Interviewer: The site includes a phenylalanine in a loop at the very start of the target, a bacterial SDR family NAD(P)-dependent oxidoreductase. The target's sequence is: MSAFDNKICLITGAGSGIGRAMAVGFAKAGARVVACDVNEESARRTAADIGAAALAVTADIGDEAAVAALVGTAIDAHGRIDVLCNNAGIMDTMALPADITLAEWDRVLRVNLTGTFLVTHAVLPHLLRQGGGAIVNTASEAGIRGGAAGAAYTASKHGVVGLTKSVAWAHAKDGIRCNAILPGPTMTGIADGRWTAAGQRPDSILGKKHEPHERCR

The starting design, a 92-residue minibinder, is: SDEIDTEILLNSNEDGEFFYVKFKATFDENGKVKKLKVSISDDDDEFDLDLDFDDDFDDFDKDFLDIFFAIVFPADGRDKEEVKDYLEELGR

Co-folded model of the target and the binder:
């Protein structure tokens, strides 16, 4: 029997990178996957590669109404959500802290932090009603260190780590686990499709057929 | 480069305490994993493993995802010692 047989997994940022790799991996482990991405084509491609076990949904997780529709679609299709992977995120421009504009700051935090909160907030009532579940948040090395990215991205990912800890503490006795992944720059760059899946090299491509999908973030 | 780093922050108990599992993988010219270094740590301790894999095993690519899922998503959760024991058994 597969480890996730009949489990319902909702993955944001599933069109590429770690999100795509998680979606494929869950399906291989017997799960049904709701593959969400802001890019419709990327989400559909991930779902098509998985087949009947996947459902593609297009949503901007920084938009509360889009998140409600995303979670509603998952519940309408499957009646439950067992695993949430909050993986969607965007990079900052790497501007120095003195030079970051408020617009850049807000853009990054809206997706990386507020969006992660919105999806978690929308899913938690279902996990509570079901008596449990698992949440995995894609943070970053920048979520625990100050020198890995620009300040907006770094703050957003530290916030994701803080949110992870808060949810885990608050809901531990509700059967809900909440963990985080903290990928480094090489893993994130692979996720952009320059070099896919964990074995693939940046910009190098013959080693490439790493469509086995190690990259993802 | 030929190396991938990732860390996982895992909740190990009902108190909301966490530990880290860091993976560092190196790859051969075909993009298959050649070596996997694992560090398991919290505020008090650190434990390191070096896992060396034969290039002839296709199962490693699958096993890497399986290792990831086994550590991150077990139904009952794993504490630091359970993750350590799992990885040591895997590396035999």
């Amino acid at each position: 029997m597969s480890a996730f047989d009949n489990k319902i997994c909702l993955i944001t940022g599933a069109g590429s990178g770690i999100g795509r790799a998680m979606a494929v991996g869950f399906a291989k482990a017997g799960a049904r996957v709701v593959a969400c991405d802001v890019n419709e084509e990327s989400a559909r491609r991930t779902a098509a590669d998985i087949g009947a076990a996947a459902l593609a949904v297009t949503a901007d997780i920084g938009d509360e109404a889009a998140v409600a529709a995303l979670v509603g679609t998952a519940i309408d299709a499957h009646g439950r959500i067992d695993v949430l992977c909050n993986n969607a995120g965007i990079m900052d421009t790497m501007a120095l802290p003195a030079d970051i504009t408020l617009a850049e700051w807000d853009r990054v935090l809206r997706v990386n932090l507020t969006g992660t909160f919105l999806v978690t907030h929308a899913v938690l009532p279902h996990l509570l009603r079901q008596g449990g579940g698992a949440i995995v948040n894609t943070a970053s090395e920048a979520g625990i260190r100050g020198g890995a990215a620009g300040a907006a991205y770094t703050a957003s990912k530290h916030g994701v780590v803080g949110l992870t800890k808060s949810v885990a503490w608050a809901h531990a006795k509700d059967g809900i686990r909440c963990n985080a992944i903290l990928p480094g720059p090489t893993m994130t760059g692979i996720a952009d499709g320059r070099w896919t899946a964990a074995g693939q090299r940046p910009d190098s491509i013959l080693g490439k057929k790493h469509e086995p999908h190690e990259r993802c973030r | 480069s030929d190396e991938i780093d990732t860390e996982i922050l895992l909740n190990s108990n009902e108190d909301g305490e966490f530990f880290y599992v860091k993976f560092k993988a190196t790859f051969d010219e075909n993009g298959k994993v050649k070596k996997l270094k694992v560090s398991i740590s919290d505020d008090d301790d650190e434990f390191d493993l070096d896992l060396d894999f034969d290039d002839d095993f296709d199962d490693f690519d699958k096993d890497f995802l399986d290792i990831f899922f086994a550590i991150v998503f077990p139904a009952d959760g794993r504490d630091k010692e359970e993750v350590k024991d799992y990885l040591e058994e895997l590396g035999r």

How do the two meet?

Designer: That phenylalanine, F4, joins target F26, C85 and V136 in a nonpolar patch under F73 of the binder's first helix. The binder's first strand pairs, backbone to backbone, with target A180 and L182, and F18 on its second strand lies against a target helix. All structures here are computed, as is each swap's effect, and nothing is measured.

Interviewer: Call the best design so far the reference. What does G31K, in a binder loop, do?

Designer: The predicted effect is neutral, so the reference stands. Glycine grazes target G199, while lysine rests on target P202. The binder shifts and its first strand adds contacts, to no net benefit.

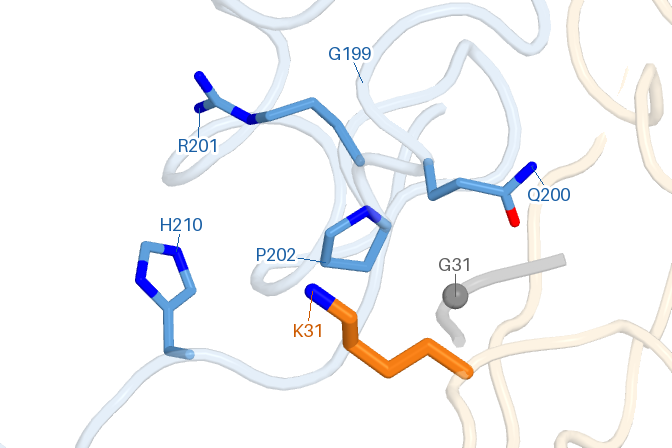
G31K near target G199 and P202, with the old side chain gray, the new one orange and target residues blue. Here and below, any dashes link polar atoms that lie close in one sampled model; the text goes by what most predictions agree on, which may be fewer bonds.

Interviewer: And D2Y/P74W/A75W, all in loops?

Designer: It comes out level and is not kept. Binder position 2 loses a faint touch on target R201. Where neither residue had a steady contact, W74 now meets target F4, K7 and V83, and W75 hydrogen-bonds to the backbone of target R177. More contact need not mean a better design.

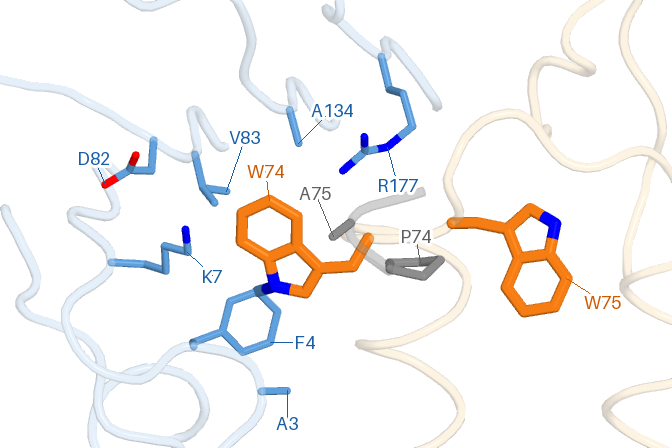
P74W and A75W beside target F4, K7, V83 and R177.

Interviewer: What about L9K/F68A/F69Y, across the first strand and helix?

Designer: That variant falls far behind in the prediction, with no reliable placement of the binder. In the reference, L9 pairs with target A180, F68 covers target I181, and F69 lies on target G25 and F26. Adding a charge, removing a ring or adding a hydroxyl could each spoil a nonpolar contact.

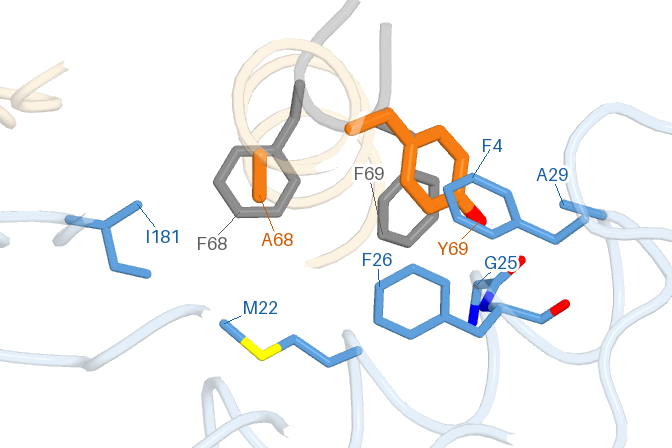
F69Y and F68A with target G25, F26 and I181.

Interviewer: How does F27K fare on the second strand?

Designer: It ties by the score and is left out. The binder moves, but neither side chain holds a steady contact with the target, which may explain the tolerance.

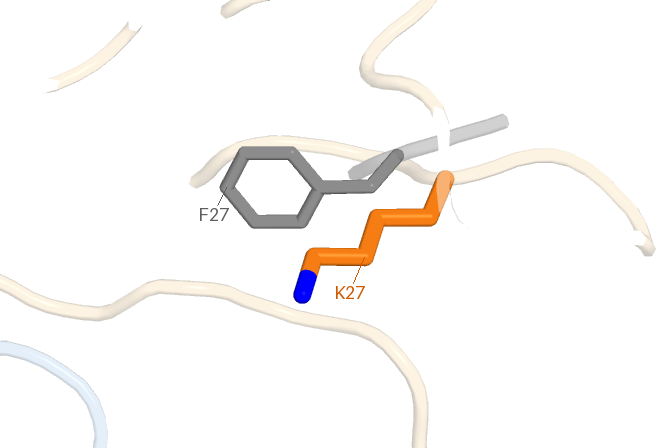
F27K, with the old binder overlaid on the new pose and no target residue close enough to draw.

Interviewer: And F68M, in the helix?

Designer: It comes out ahead in the prediction and becomes the reference. Methionine covers target I181 as the ring did, but the binder resettles: its D61 reaches target W195, its F69 target F4, and its A75 target G133. A flexible, still nonpolar side chain may let the helix seat better.

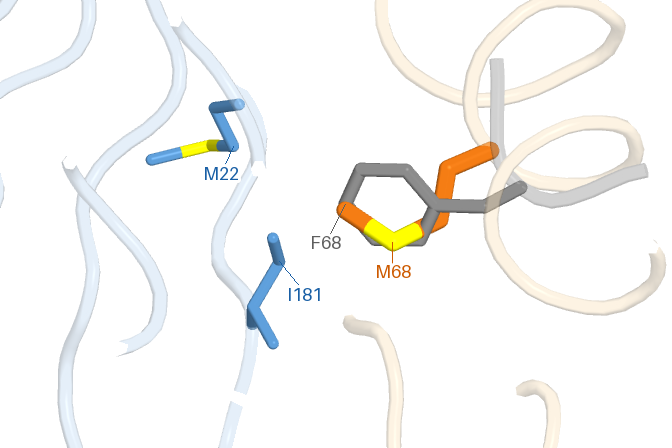
F68M beside target M22 and I181.

Interviewer: What happens with V72S, a turn further along?

Designer: The predicted effect is negative. Serine keeps valine's hydrogen bond to the backbone of target N179 but loses its contact with target V136, and the binder's D61 and A75 lose their new partners. A small polar group probably cannot cover that nonpolar spot.

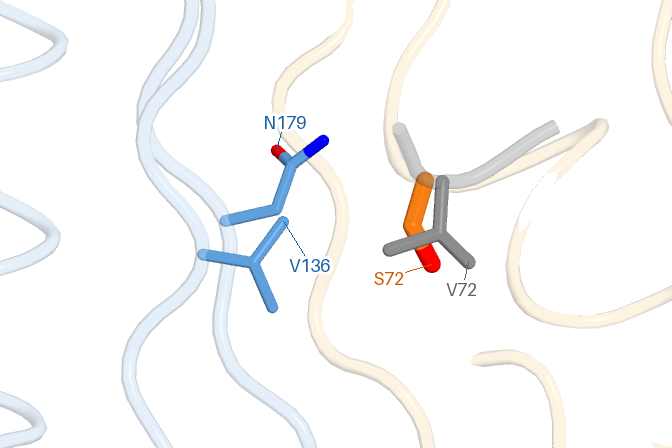
V72S with target V136 and N179.

Interviewer: And next door, F73Y?

Designer: It is computed to be strongly unfavorable. Tyrosine still meets target F4, F26 and V136, but trades target M22 for V83, and the binder's D61 and A75 again come away. The likely trouble is a hydroxyl that needs both room and a polar partner in a greasy pocket.

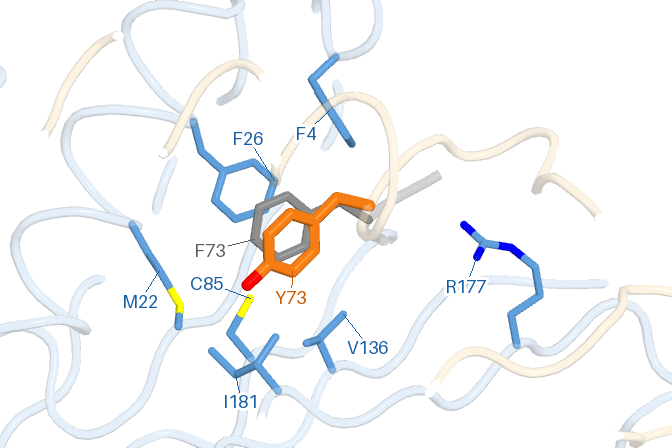
F73Y among target F4, M22, F26, C85 and V136.

Interviewer: What do you see for T6V/E7I/I67F?

Designer: This variant is superior by the score, and all three swaps carry forward. On the strand, T6 hydrogen-bonded to the backbone of target L182, whereas V6 rests on target P183. I7 gives up glutamate's salt bridge to target R145, keeps the backbone pairing, and lies against target E141 and L182. Helix position 67 has no steady contact either way. Branched nonpolar residues suit strands and may suit this surface, but no single swap can take the credit.

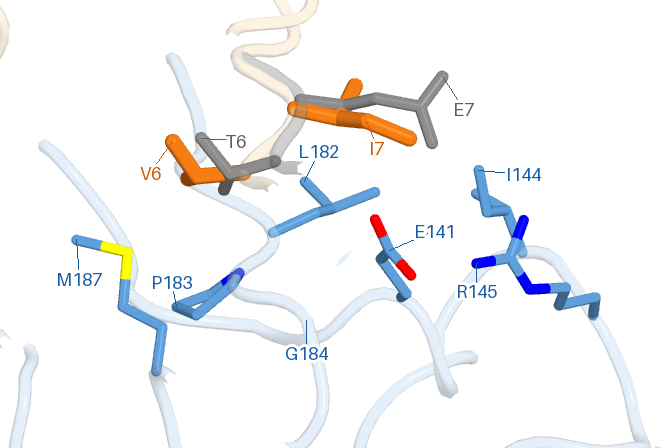
E7I and T6V near target E141, R145, L182 and P183.

Interviewer: What about D76L, in the loop after the helix?

Designer: It comes out behind. Aspartate hydrogen-bonds to the backbone of target R177, while leucine settles on target V136 and I181. The binder shifts, gaining some helix contacts, but its M68 leaves target I181 and its I7 and L9 lose packing. The leucine seems to compete for surface already in use.

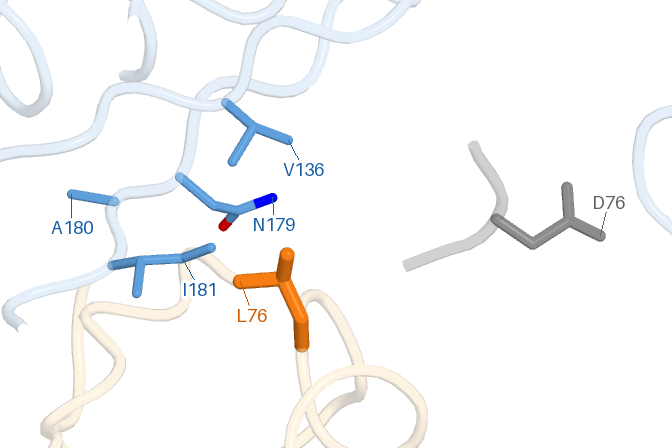
D76L near target V136 and I181, with the old binder overlaid on the new pose.

Interviewer: And Y20W, on the second strand?

Designer: The prediction is essentially unchanged, and so is the reference. Tyrosine only brushes target I144, and tryptophan finds no lasting partner. Small gains around binder L9 come with the loss of binder D76's hydrogen bond.

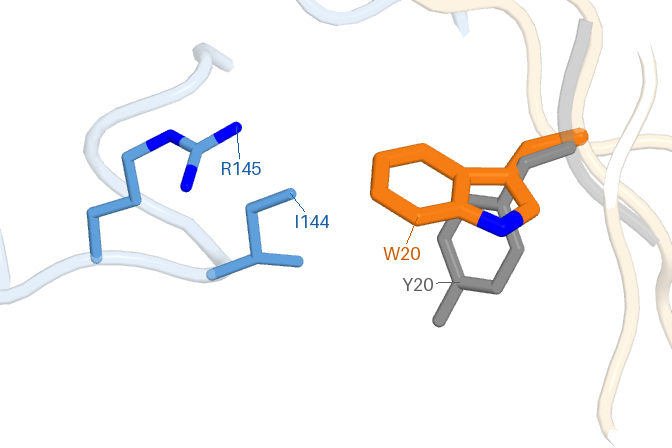
Y20W near target I144 and R145.

Interviewer: How does I8Y/L9D/F27Q do?

Designer: The predicted effect is strongly negative. Y8 takes up pairing with target L182, D9 loses leucine's pairing and packing with target A180, and Q27 gives up the contact with target R201 that F27 has in this reference. The first strand appears to slip out of register. Aspartate, charged and poor in strands, is a plausible cause, though not an isolated one.

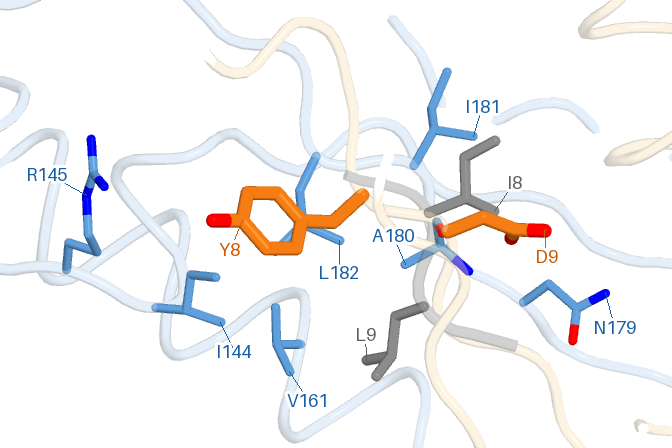
I8Y and L9D along target A180, I181 and L182.

Interviewer: And F64R/L65F/F73R, all in the helix?

Designer: It is far inferior by the score. R64 loses phenylalanine's contacts with target M187 and I205, while F65 trades target I205 for a broader patch including I18 and A21. R73 retains only target F4 from the pocket F73 filled. Burying a charge there is probably costly, although the other swaps may contribute.

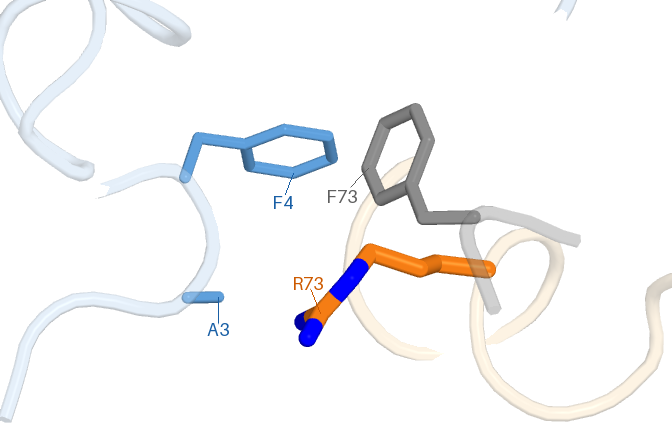
F73R near target A3 and F4, with the old binder overlaid on the new pose.

Interviewer: What does I4F do on the first strand?

Designer: It is computed to be neutral and is not adopted. Isoleucine touches target T186, M187 and L206, and the ring touches target M187 and I190. One nonpolar contact seems simply to replace another.

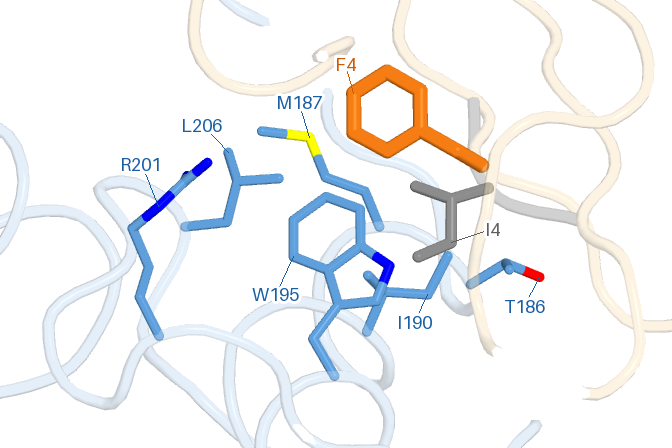
I4F among target T186, M187, I190 and L206.

Interviewer: And I4L/N13V/D76L?

Designer: That one comes out far behind. L4 meets target M187 and I190, as phenylalanine did, and V13, in a previously unengaged loop position, grazes target R177. L76 again exchanges a hydrogen bond for target V136, which binder V72 loses. D76L is unfavorable alone, so it probably explains part of the drop.

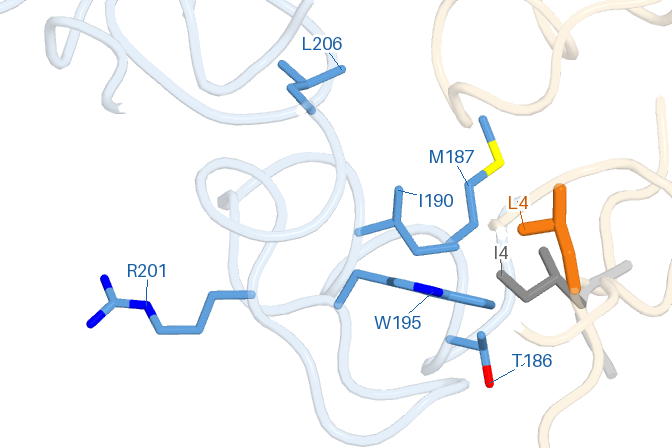
I4L with target T186, M187, I190 and L206.

Interviewer: What about F18W, on the second strand?

Designer: It is computed to be favorable and becomes the reference. Both rings lie against target T164, K165 and A168, and the larger one plausibly covers that helix face more fully. Binder N11 gains a hydrogen bond to the backbone of target R177, while binder I71, V72 and P74 lose theirs.

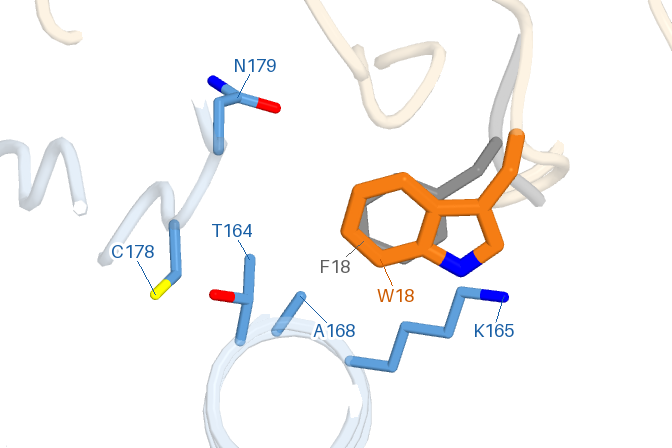
F18W against target T164, K165 and A168.

Interviewer: How does S12D/V72A/G77L compare?

Designer: Its predicted effect is large and negative. D12 and L77 lose the faint touches their predecessors made on target R177, and A72 hardly reaches target V136. Binder P74 and A75 also come away. This echoes V72S and suggests the position needs valine's bulk, though three things change together.

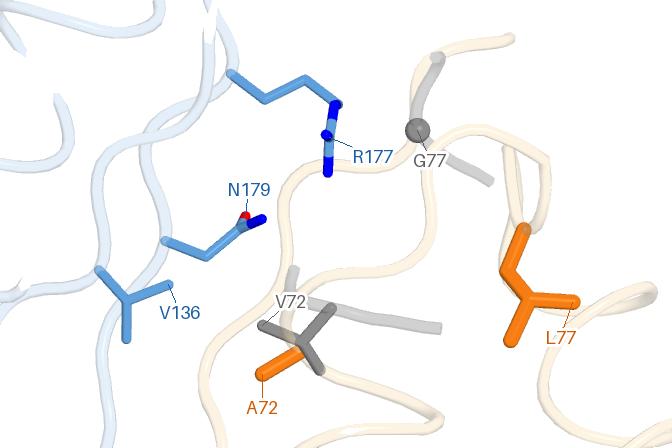
V72A and G77L near target V136, R177 and N179.

Interviewer: And K62M, in the helix?

Designer: It is far inferior by the score. Neither residue contacts the target steadily, so local contacts do not explain it. The binder does shift, with its F73 leaving target M22 and C85 for V83.

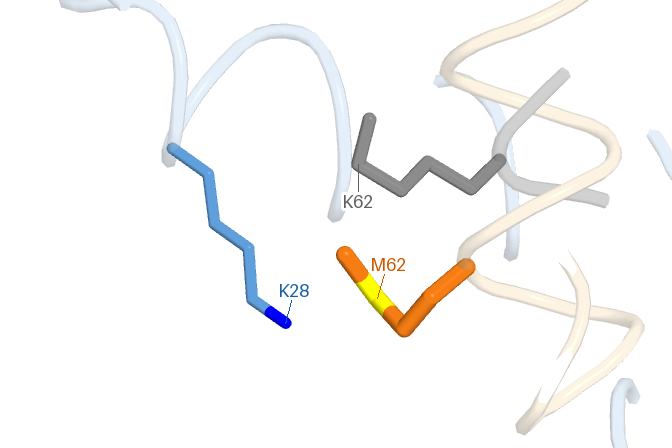
K62M near target K28, with the old binder overlaid on the new pose.

Interviewer: What about D5I/D61Q/F73I?

Designer: It comes out behind. I5 keeps the backbone pairing with target G184 and removes a like charge near target E141, and Q61 newly brushes target A21 and A191. I73 keeps target F4 and F26 and adds V83, but loses M22, C85 and V136. Isoleucine may underfill the pocket, though this variant does not isolate it.

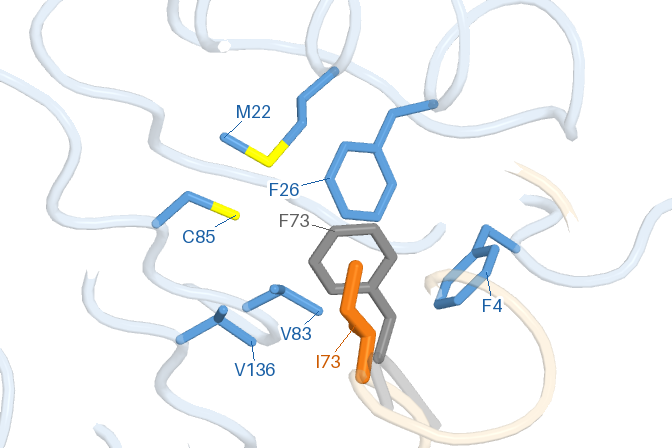
F73I among target F4, M22, F26, V83, C85 and V136.

Interviewer: Which design is best overall?

Designer: The one carrying T6V/E7I/F18W/I67F/F68M, which comes out far ahead of the start, with a confidently predicted interface. Its sequence is: SDEIDVIILLNSNEDGEWFYVKFKATFDENGKVKKLKVSISDDDDEFDLDLDFDDDFDDFDKDFLDFMFAIVFPADGRDKEEVKDYLEELGR

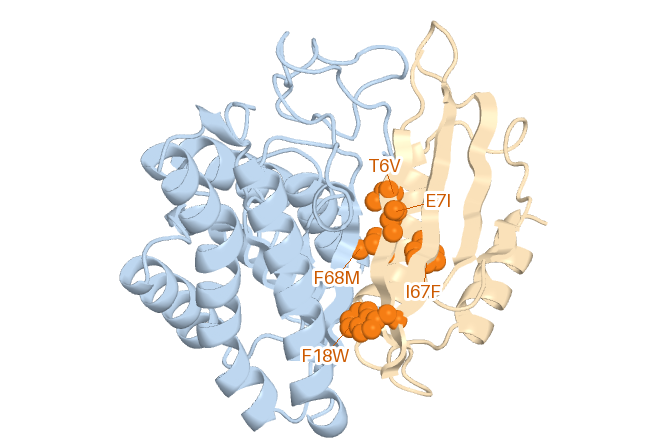
The final complex, with the target pale blue, the binder pale orange and side chains that differ from the start as orange spheres.

Interviewer: So what does this target want from a binder?

Designer: The predictions favor a strand paired with target A180, L182 and G184, with nonpolar side chains at binder positions 6, 7 and 9, though those were only changed in groups. They favor tryptophan at binder 18 against the target helix bearing K165. On the binder's helix they favor methionine at 68 over target I181, valine at 72 on target V136, and phenylalanine at 73 in the pocket by target F4 and F26, with binder F69 retained alongside.

They disfavor smaller residues at binder 72, a hydroxyl at 73, leucine at 76 and methionine at 62, and probably charges at 9 or 73. Extra contacts at the rim bring no predicted gain by themselves, and the designs that fare best keep the strand in register and the helix seated.